# Exploring a nanobody interface with a Streptomyces BON domain protein

The target is a BON domain-containing protein from Streptomyces.

Target sequence: MPEGMLQGIVSRADLLKVFLRPDEDIEEEVRRTVVAYLFPAFSHAIHVNVHEGVVTLRGHVRDTSLVSVAVRLVRAVEGVVDVEPHLTGESTPPTSPESM

Starting nanobody, numbered sequentially along the chain: QVQLVETGGGLVQPGGSLKLSCAASGSISSFFLVGWYRQAPGKQRELVATMTDDGTTYSEDSVKGRFTISRDNAKNTVYLQMNSLKPEDTAVYYCNAVDLAYRIRFYWGQGTQVTVSS

This is the structural model for those sequences.
Amino acid sequence: MPEGMLQGIVSRADLLKVFLRPDEDIEEEVRRTVVAYLFPAFSHAIHVNVHEGVVTLRGHVRDTSLVSVAVRLVRAVEGVVDVEPHLTGESTPPTSPESM
Amino acid sequence: QVQLVETGGGLVQPGGSLKLSCAASGSISSFFLVGWYRQAPGKQRELVATMTDDGTTYSEDSVKGRFTISRDNAKNTVYLQMNSLKPEDTAVYYCNAVDLAYRIRFYWGQGTQVTVSS
Repeated sequence: MPEGMLQGIVSRADLLKVFLRPDEDIEEEVRRTVVAYLFPAFSHAIHVNVHEGVVTLRGHVRDTSLVSVAVRLVRAVEGVVDVEPHLTGESTPPTSPESM
Repeated sequence: QVQLVETGGGLVQPGGSLKLSCAASGSISSFFLVGWYRQAPGKQRELVATMTDDGTTYSEDSVKGRFTISRDNAKNTVYLQMNSLKPEDTAVYYCNAVDLAYRIRFYWGQGTQVTVSS
């Protein structure tokens, strides 16, 4: 049996191991490190989902200038393939009940 | 390995000013973020102010207009100018930096006490 055939299979399997970090571990690190770091008072108002290394951040933030900061931090977490931010600002003025 | 050391804390009367310094043992020019956090007894640590590598700053609403973050890359030092101090600003203030060069790394100082009291 040619040795090259076995080496090719082993080499390909070794490359796949680099991408095997569980989504649950990525989610916990993003929540505990990035979300808790940037939004410590409101960490429960930002939802983190991870699917096949793609991190989705959902929620409302008071100042959207921190969204680009959050994305850059999440991209630096081991195992993250991509980041999909769905963080929106609260900009709707309060409705005055003048007709009451 | 970067070490951060805060100085400049102390006791000050309401309405007073303090300037905190954070000396880094290495270059700060490569950090993605530098910043200041604070923690009062029995409370969670909170962000006070942060600055990105491009100079953009963010400050918590309760300190906007009163606190200013700055840095001097030649001196490897981060500053927090605190004006119009209030008793609710009493806390341990921590310098922080974030490095993204290899993987995300957070560096924290040991903290410096700021007490605002009559």

All structures and effects here come from computer prediction, and none has been confirmed by experiment.

## The CDR loops and the target's helical face

Where does the F32P mutant stand relative to the starting nanobody? Prediction: behind it.

In the binder's CDR1, Phe32 lies against the target's Val69, Arg72 and Leu73. Proline only grazes Arg72, so the loss of the ring's broad surface probably explains the drop. The starting design remains the current lead.

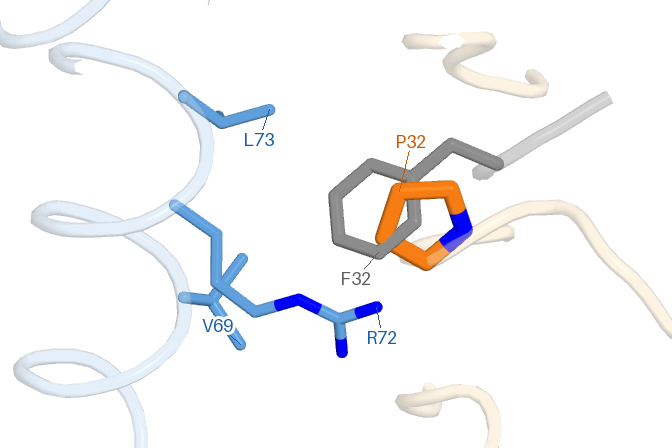
F32P beside target Val69, Arg72 and Leu73, with the old side chain gray, the new one orange and the target's residues blue. These views use one predicted model apiece and draw its polar contacts as dashes; only those that persist from model to model count as bonds in the text.

Is the mutant with F32Y, Y58H and Y102P a poorer binder than the current lead? Prediction: no, a better one.

Tyr32 keeps a ring against target Arg72 and Leu73, though it leaves Val69. In CDR2, His58 holds on to target Leu66 and trades its predecessor's Asp63 contact for a hydrogen bond to Ser65. Position 102 in CDR3 makes no lasting contact either way, and binder Asp53 loses its salt bridge to Arg72. The credit cannot be divided, and all three swaps carry forward.

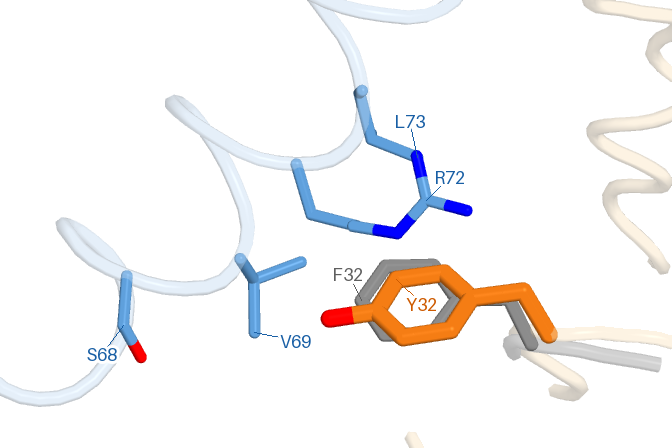
F32Y with target Ser68, Val69, Arg72 and Leu73.

Do T52L and I104L together weaken or strengthen binding? Prediction: they strengthen it.

In CDR2, Thr52 hardly reaches target Val69, whereas leucine settles against it, a natural pairing of nonpolar groups. In CDR3, Leu104 keeps isoleucine's contact and backbone hydrogen bond with target Ala76 but lets go of Leu73 and Val77. Better coverage of Val69 may help, though neither swap is isolated. This mutant becomes the current lead.

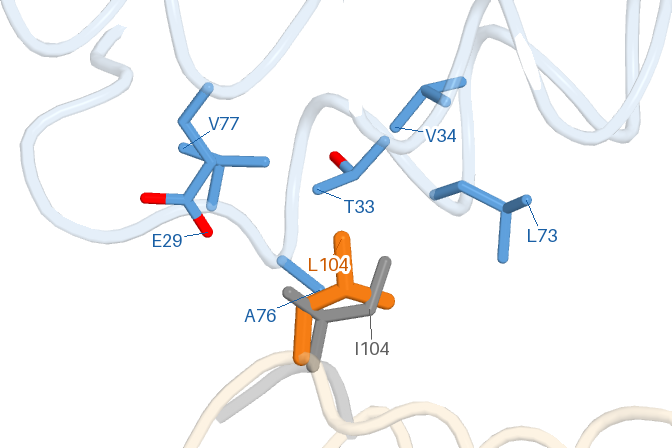
I104L among target Glu29, Thr33, Val34, Leu73, Ala76 and Val77.

How does the mutant with N96L, L100D and F106M compare with the current lead? Prediction: far behind.

The model cannot place this binder reliably, so its new contacts are unknown. In the lead's CDR3, Asn96 hydrogen-bonds to target Tyr37, Leu100 covers Arg72, Leu73 and Ala76, and Phe106 meets Thr33 and Tyr37. Putting a charge on a largely nonpolar patch or removing the ring could each be costly.

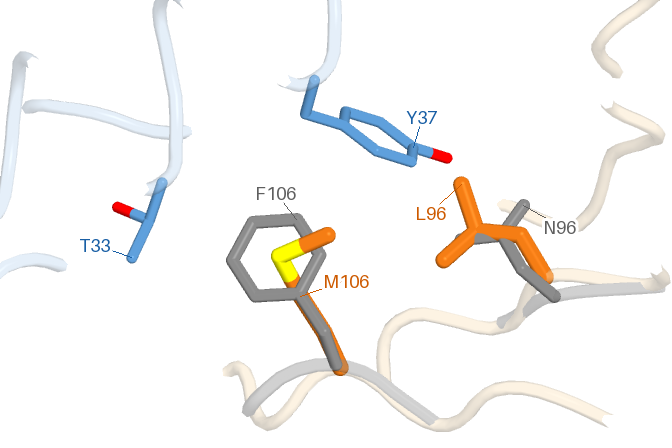
F106M and N96L near target Thr33 and Tyr37, with the mutant laid onto the earlier design's pose.

Do Y32Q and L33I make a poorer binder? Prediction: yes, a poorer one.

Gln32 merely brushes target Arg72, where tyrosine covers both Arg72 and Leu73. Next door in CDR1, Ile33 contacts target Leu73 in place of Tyr37. Binder Asp53 regains its salt bridge, while His58, which in the lead contacts target Asp63, moves to Ser65. The missing ring is a plausible cause, but the swaps are not separated.

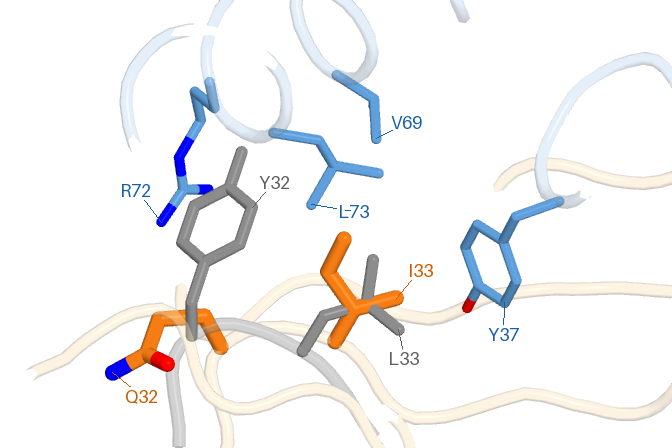
L33I and Y32Q with target Tyr37, Val69, Arg72 and Leu73.

## Around target Tyr37, Leu66 and Glu78

Does V98A weaken or strengthen binding? Prediction: it weakens it.

Val98 in CDR3 rests against the ring of target Tyr37. Alanine loses that contact and only skims Leu73. Although binder Leu104 picks up target Val77, the smaller side chain probably leaves the space beside Tyr37 underfilled.

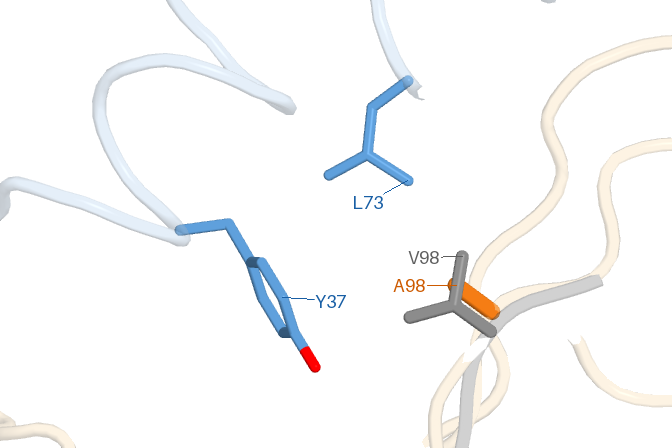
V98A with target Tyr37 and Leu73.

Where does the H58V mutant stand against the current lead? Prediction: about level.

Valine gives up histidine's hydrogen bond to target Asp63 but keeps the Leu66 contact, and binder Leu33 gains target Val69 and Leu73. The hydrogen bond therefore seems dispensable, or its loss is offset. The lead keeps His58.

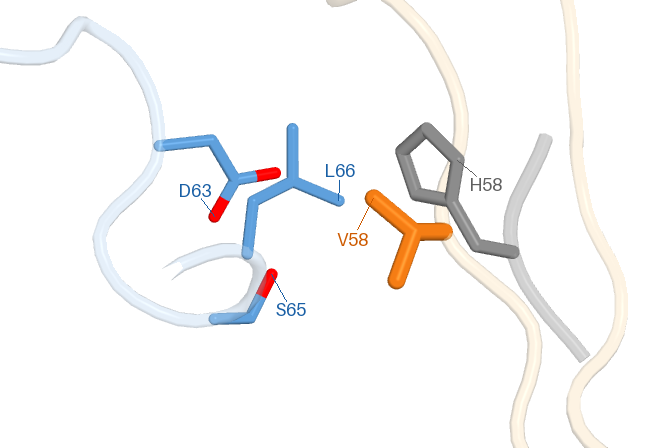
H58V beside target Asp63, Ser65 and Leu66.

Is the mutant with V34L and R103H a poorer binder? Prediction: no, roughly an equivalent one.

Binder position 34 in CDR1 makes no sustained target contact with either side chain. In CDR3, Arg103 only brushes target Ala76, while histidine lies against Glu78. Binder Leu33 again gains Val69 and Leu73. These additions bring no clear benefit, and neither swap is kept.

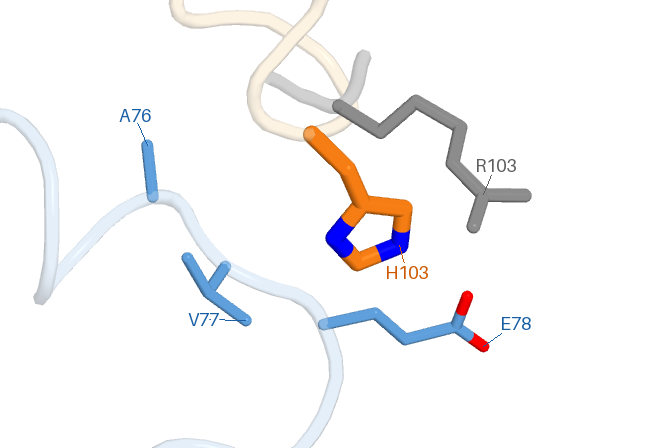
R103H near target Ala76, Val77 and Glu78.

## The patch from target Val69 to Ala76

Does Y32G weaken or strengthen binding? Prediction: it weakens it.

Without a side chain, binder position 32 loses target Leu73 and scarcely meets Arg72. The Asp53 salt bridge to Arg72 returns but does not compensate. Together with the proline result, this suggests that the site needs a broad, flat side chain.

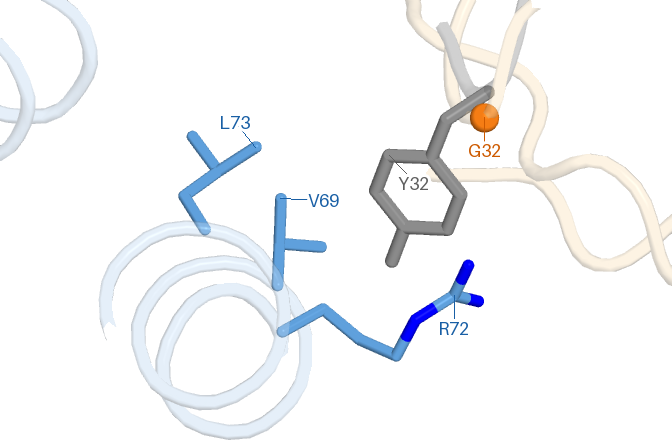
Y32G with target Val69, Arg72 and Leu73.

How does the mutant with Y32F, L52V and L100F compare with the current lead? Prediction: it falls behind.

Phe32 adds target Val69 to tyrosine's contacts, and Phe100 meets Arg72, Leu73 and Ala76 just as leucine does. The shorter Val52, however, only grazes Val69 and Arg72. That retreat may matter, but with contacts also gained elsewhere, no cause stands out.

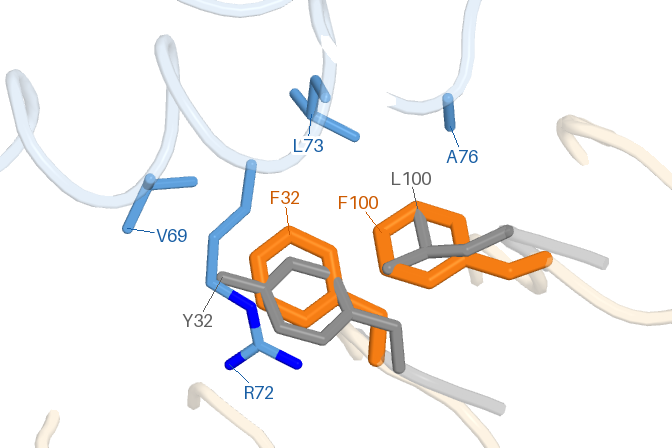
L100F and Y32F against target Val69, Arg72, Leu73 and Ala76.

## CDR3 and CDR2 against the helices

Is the V98Q mutant a poorer binder? Prediction: yes, a much poorer one.

Glutamine replaces the valine beside target Tyr37 with a longer, polar side chain, and no trustworthy docking emerges. Since alanine also loses ground, this spot seems to suit a nonpolar residue of about valine's size.

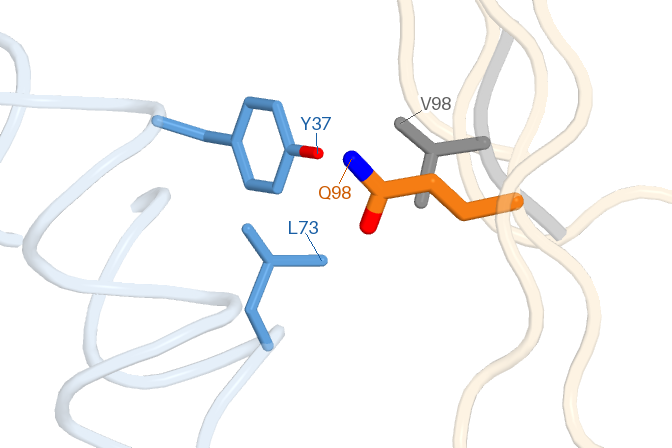
V98Q near target Tyr37 and Leu73.

Does L104T weaken or strengthen binding? Prediction: it weakens it greatly.

Thr104 retains leucine's contact and backbone hydrogen bond with target Ala76, reaches Val77 and adds a hydrogen bond to the backbone of Leu73. Those contacts do not explain the drop. A small polar group may be a poor substitute for leucine in such nonpolar surroundings.

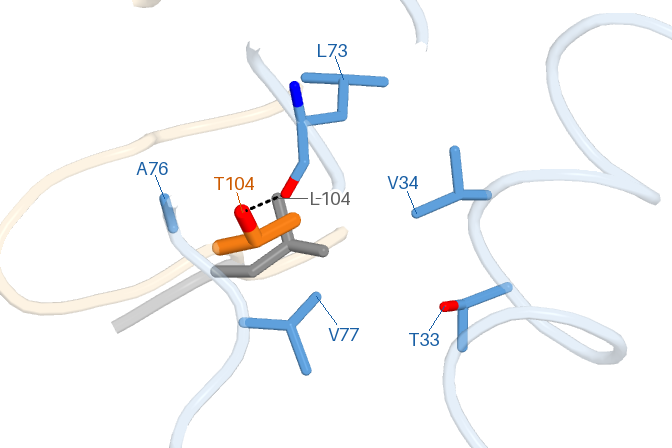
L104T among target Thr33, Val34, Leu73, Ala76 and Val77.

Where does the L52F mutant stand against the current lead? Prediction: far behind.

Phenylalanine keeps leucine's contact with target Val69 and extends to Arg72, but the whole binder shifts. Its Tyr32 and Leu100 both lose Arg72, which now forms a salt bridge with binder Asp54. The ring is probably too bulky for the original arrangement.

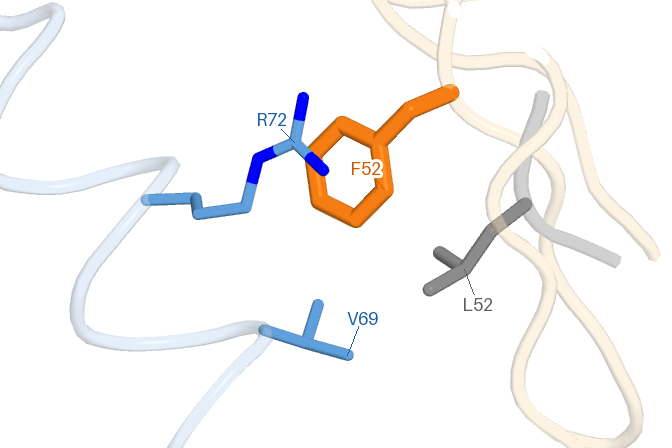
L52F with target Val69 and Arg72.

Do Y32F, H58Y and L100T make a poorer binder? Prediction: yes, by a wide margin.

Phe32 again adds target Val69. Tyr58 leaves Asp63, hydrogen-bonds to the backbone of Ser65 and spreads over Leu66 and Val69. Thr100 keeps only Ala76, giving up Arg72 and Leu73. That lost coverage is a likely contributor, although the swaps act together.

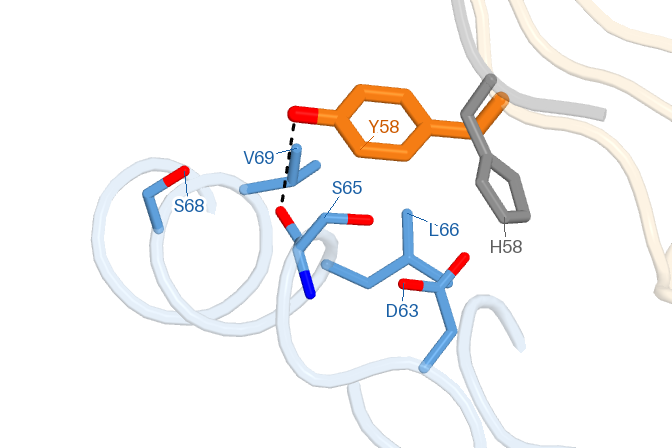
H58Y with target Asp63, Ser65, Leu66, Ser68 and Val69.

## Along the CDR3 loop

Does N96M weaken or strengthen binding? Prediction: it strengthens it.

At the base of CDR3, Asn96 hydrogen-bonds to target Tyr37, yet methionine makes no persistent target contact. Binder Leu33 and Val98 also leave Tyr37. Meanwhile, binder Arg103 gains target Glu78, Leu104 gains Val77 and Phe106 gains Leu73. The benefit may be indirect, with the loop seating differently. Met96 joins the current lead.

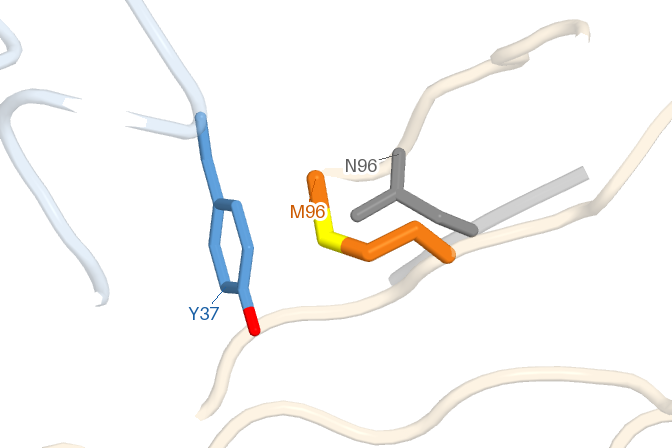
N96M beside target Tyr37.

How does the mutant with L52V and L100R compare with the current lead? Prediction: far behind.

Val52 still meets target Val69, but Arg100 abandons leucine's patch of Arg72, Leu73 and Ala76. Binder Leu104 loses its backbone hydrogen bond, and new salt bridges from Asp53 and Asp54 to Arg72 do not rescue the design. A positive charge near target Arg72 may be unwelcome, though valine could share the blame.

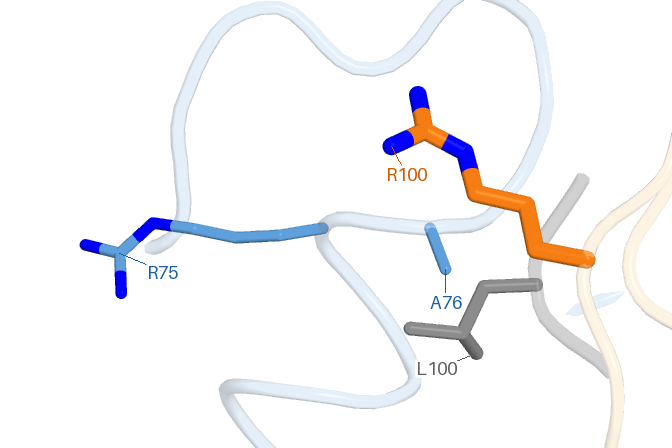
L100R near target Arg75 and Ala76, with the old binder laid onto the new pose.

Is the L104Y mutant a poorer binder? Prediction: yes, much poorer.

Like the lead's leucine, tyrosine touches target Leu73, Ala76 and Val77. It gains a hydrogen bond to Thr33 but loses the backbone bond to Ala76. Binder Leu100, Arg103 and Phe106 also shed contacts, suggesting that the large ring pushes CDR3 out of place.

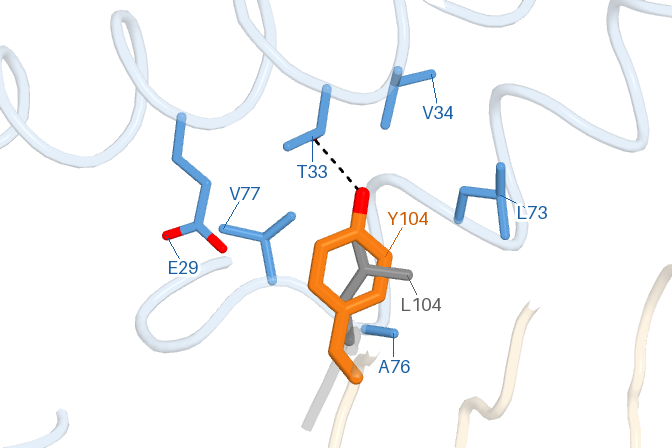
L104Y among target Glu29, Thr33, Val34, Leu73, Ala76 and Val77.

Do Y32L and L100I together weaken or strengthen binding? Prediction: they weaken it sharply.

Leu32 keeps target Leu73 but loses Arg72. Ile100 only skims Ala76, leaving Arg72 and Leu73, and binder Leu104 loses its backbone hydrogen bond. Both replacements are nonpolar, so shape appears to matter as well as greasiness.

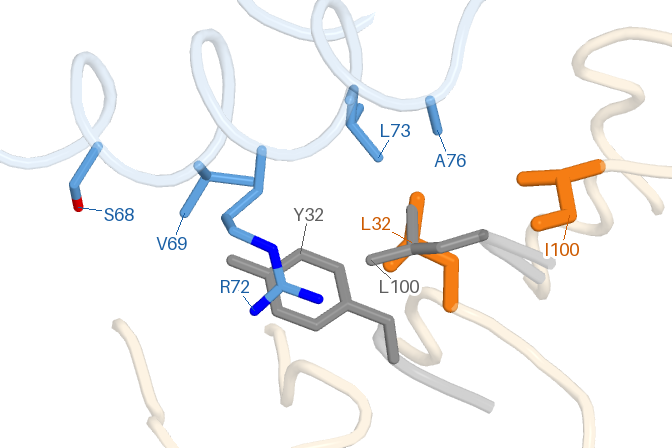
Y32L and L100I with target Ser68, Val69, Arg72, Leu73 and Ala76.

## What this target wants

The best design overall carries F32Y, T52L, Y58H, N96M, Y102P and I104L. Its interface is modelled with confidence, and it is predicted to bind far better than the starting nanobody.

Final sequence: QVQLVETGGGLVQPGGSLKLSCAASGSISSFYLVGWYRQAPGKQRELVATMLDDGTTHSEDSVKGRFTISRDNAKNTVYLQMNSLKPEDTAVYYCMAVDLAPRLRFYWGQGTQVTVSS

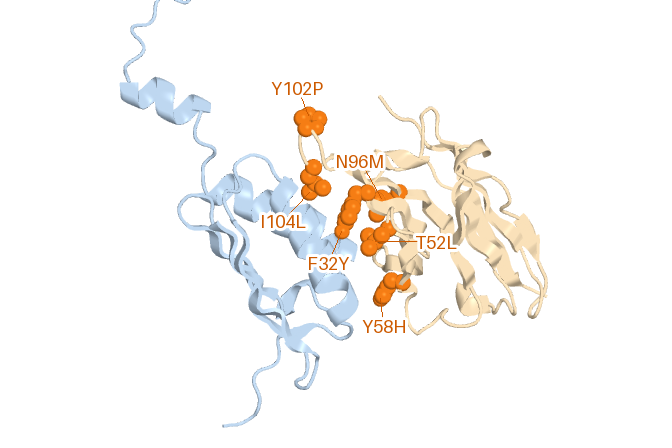
The final complex, with the target pale blue, the binder pale orange and side chains that differ from the start as orange spheres.

The predictions favor well-fitted, mostly nonpolar coverage of the target's helices. That means an aromatic ring at binder position 32 over target Arg72 and Leu73, leucine at 52 against Val69, and leucine at 104 against Leu73, Ala76 and Val77, with its backbone bond to Ala76 intact. Leucine also looks best at 100, though its replacements only ever came with other swaps.

Binder Phe106 and framework residues Tyr37 and Trp108 surround the target's own Tyr37. Nearby, the predictions prefer valine at binder position 98 and methionine over asparagine at 96, even though neither holds the target directly in the final model. Position 58, against target Leu66, accepts histidine or valine.

They disfavor losing the ring at 32, shrinking 98 or making it polar, and placing bulky rings at 52 or 104. Threonine at 104 fares badly too, and charges at 100 look risky. Extra hydrogen bonds or salt bridges to target Arg72 are not enough to make up for a poor fit.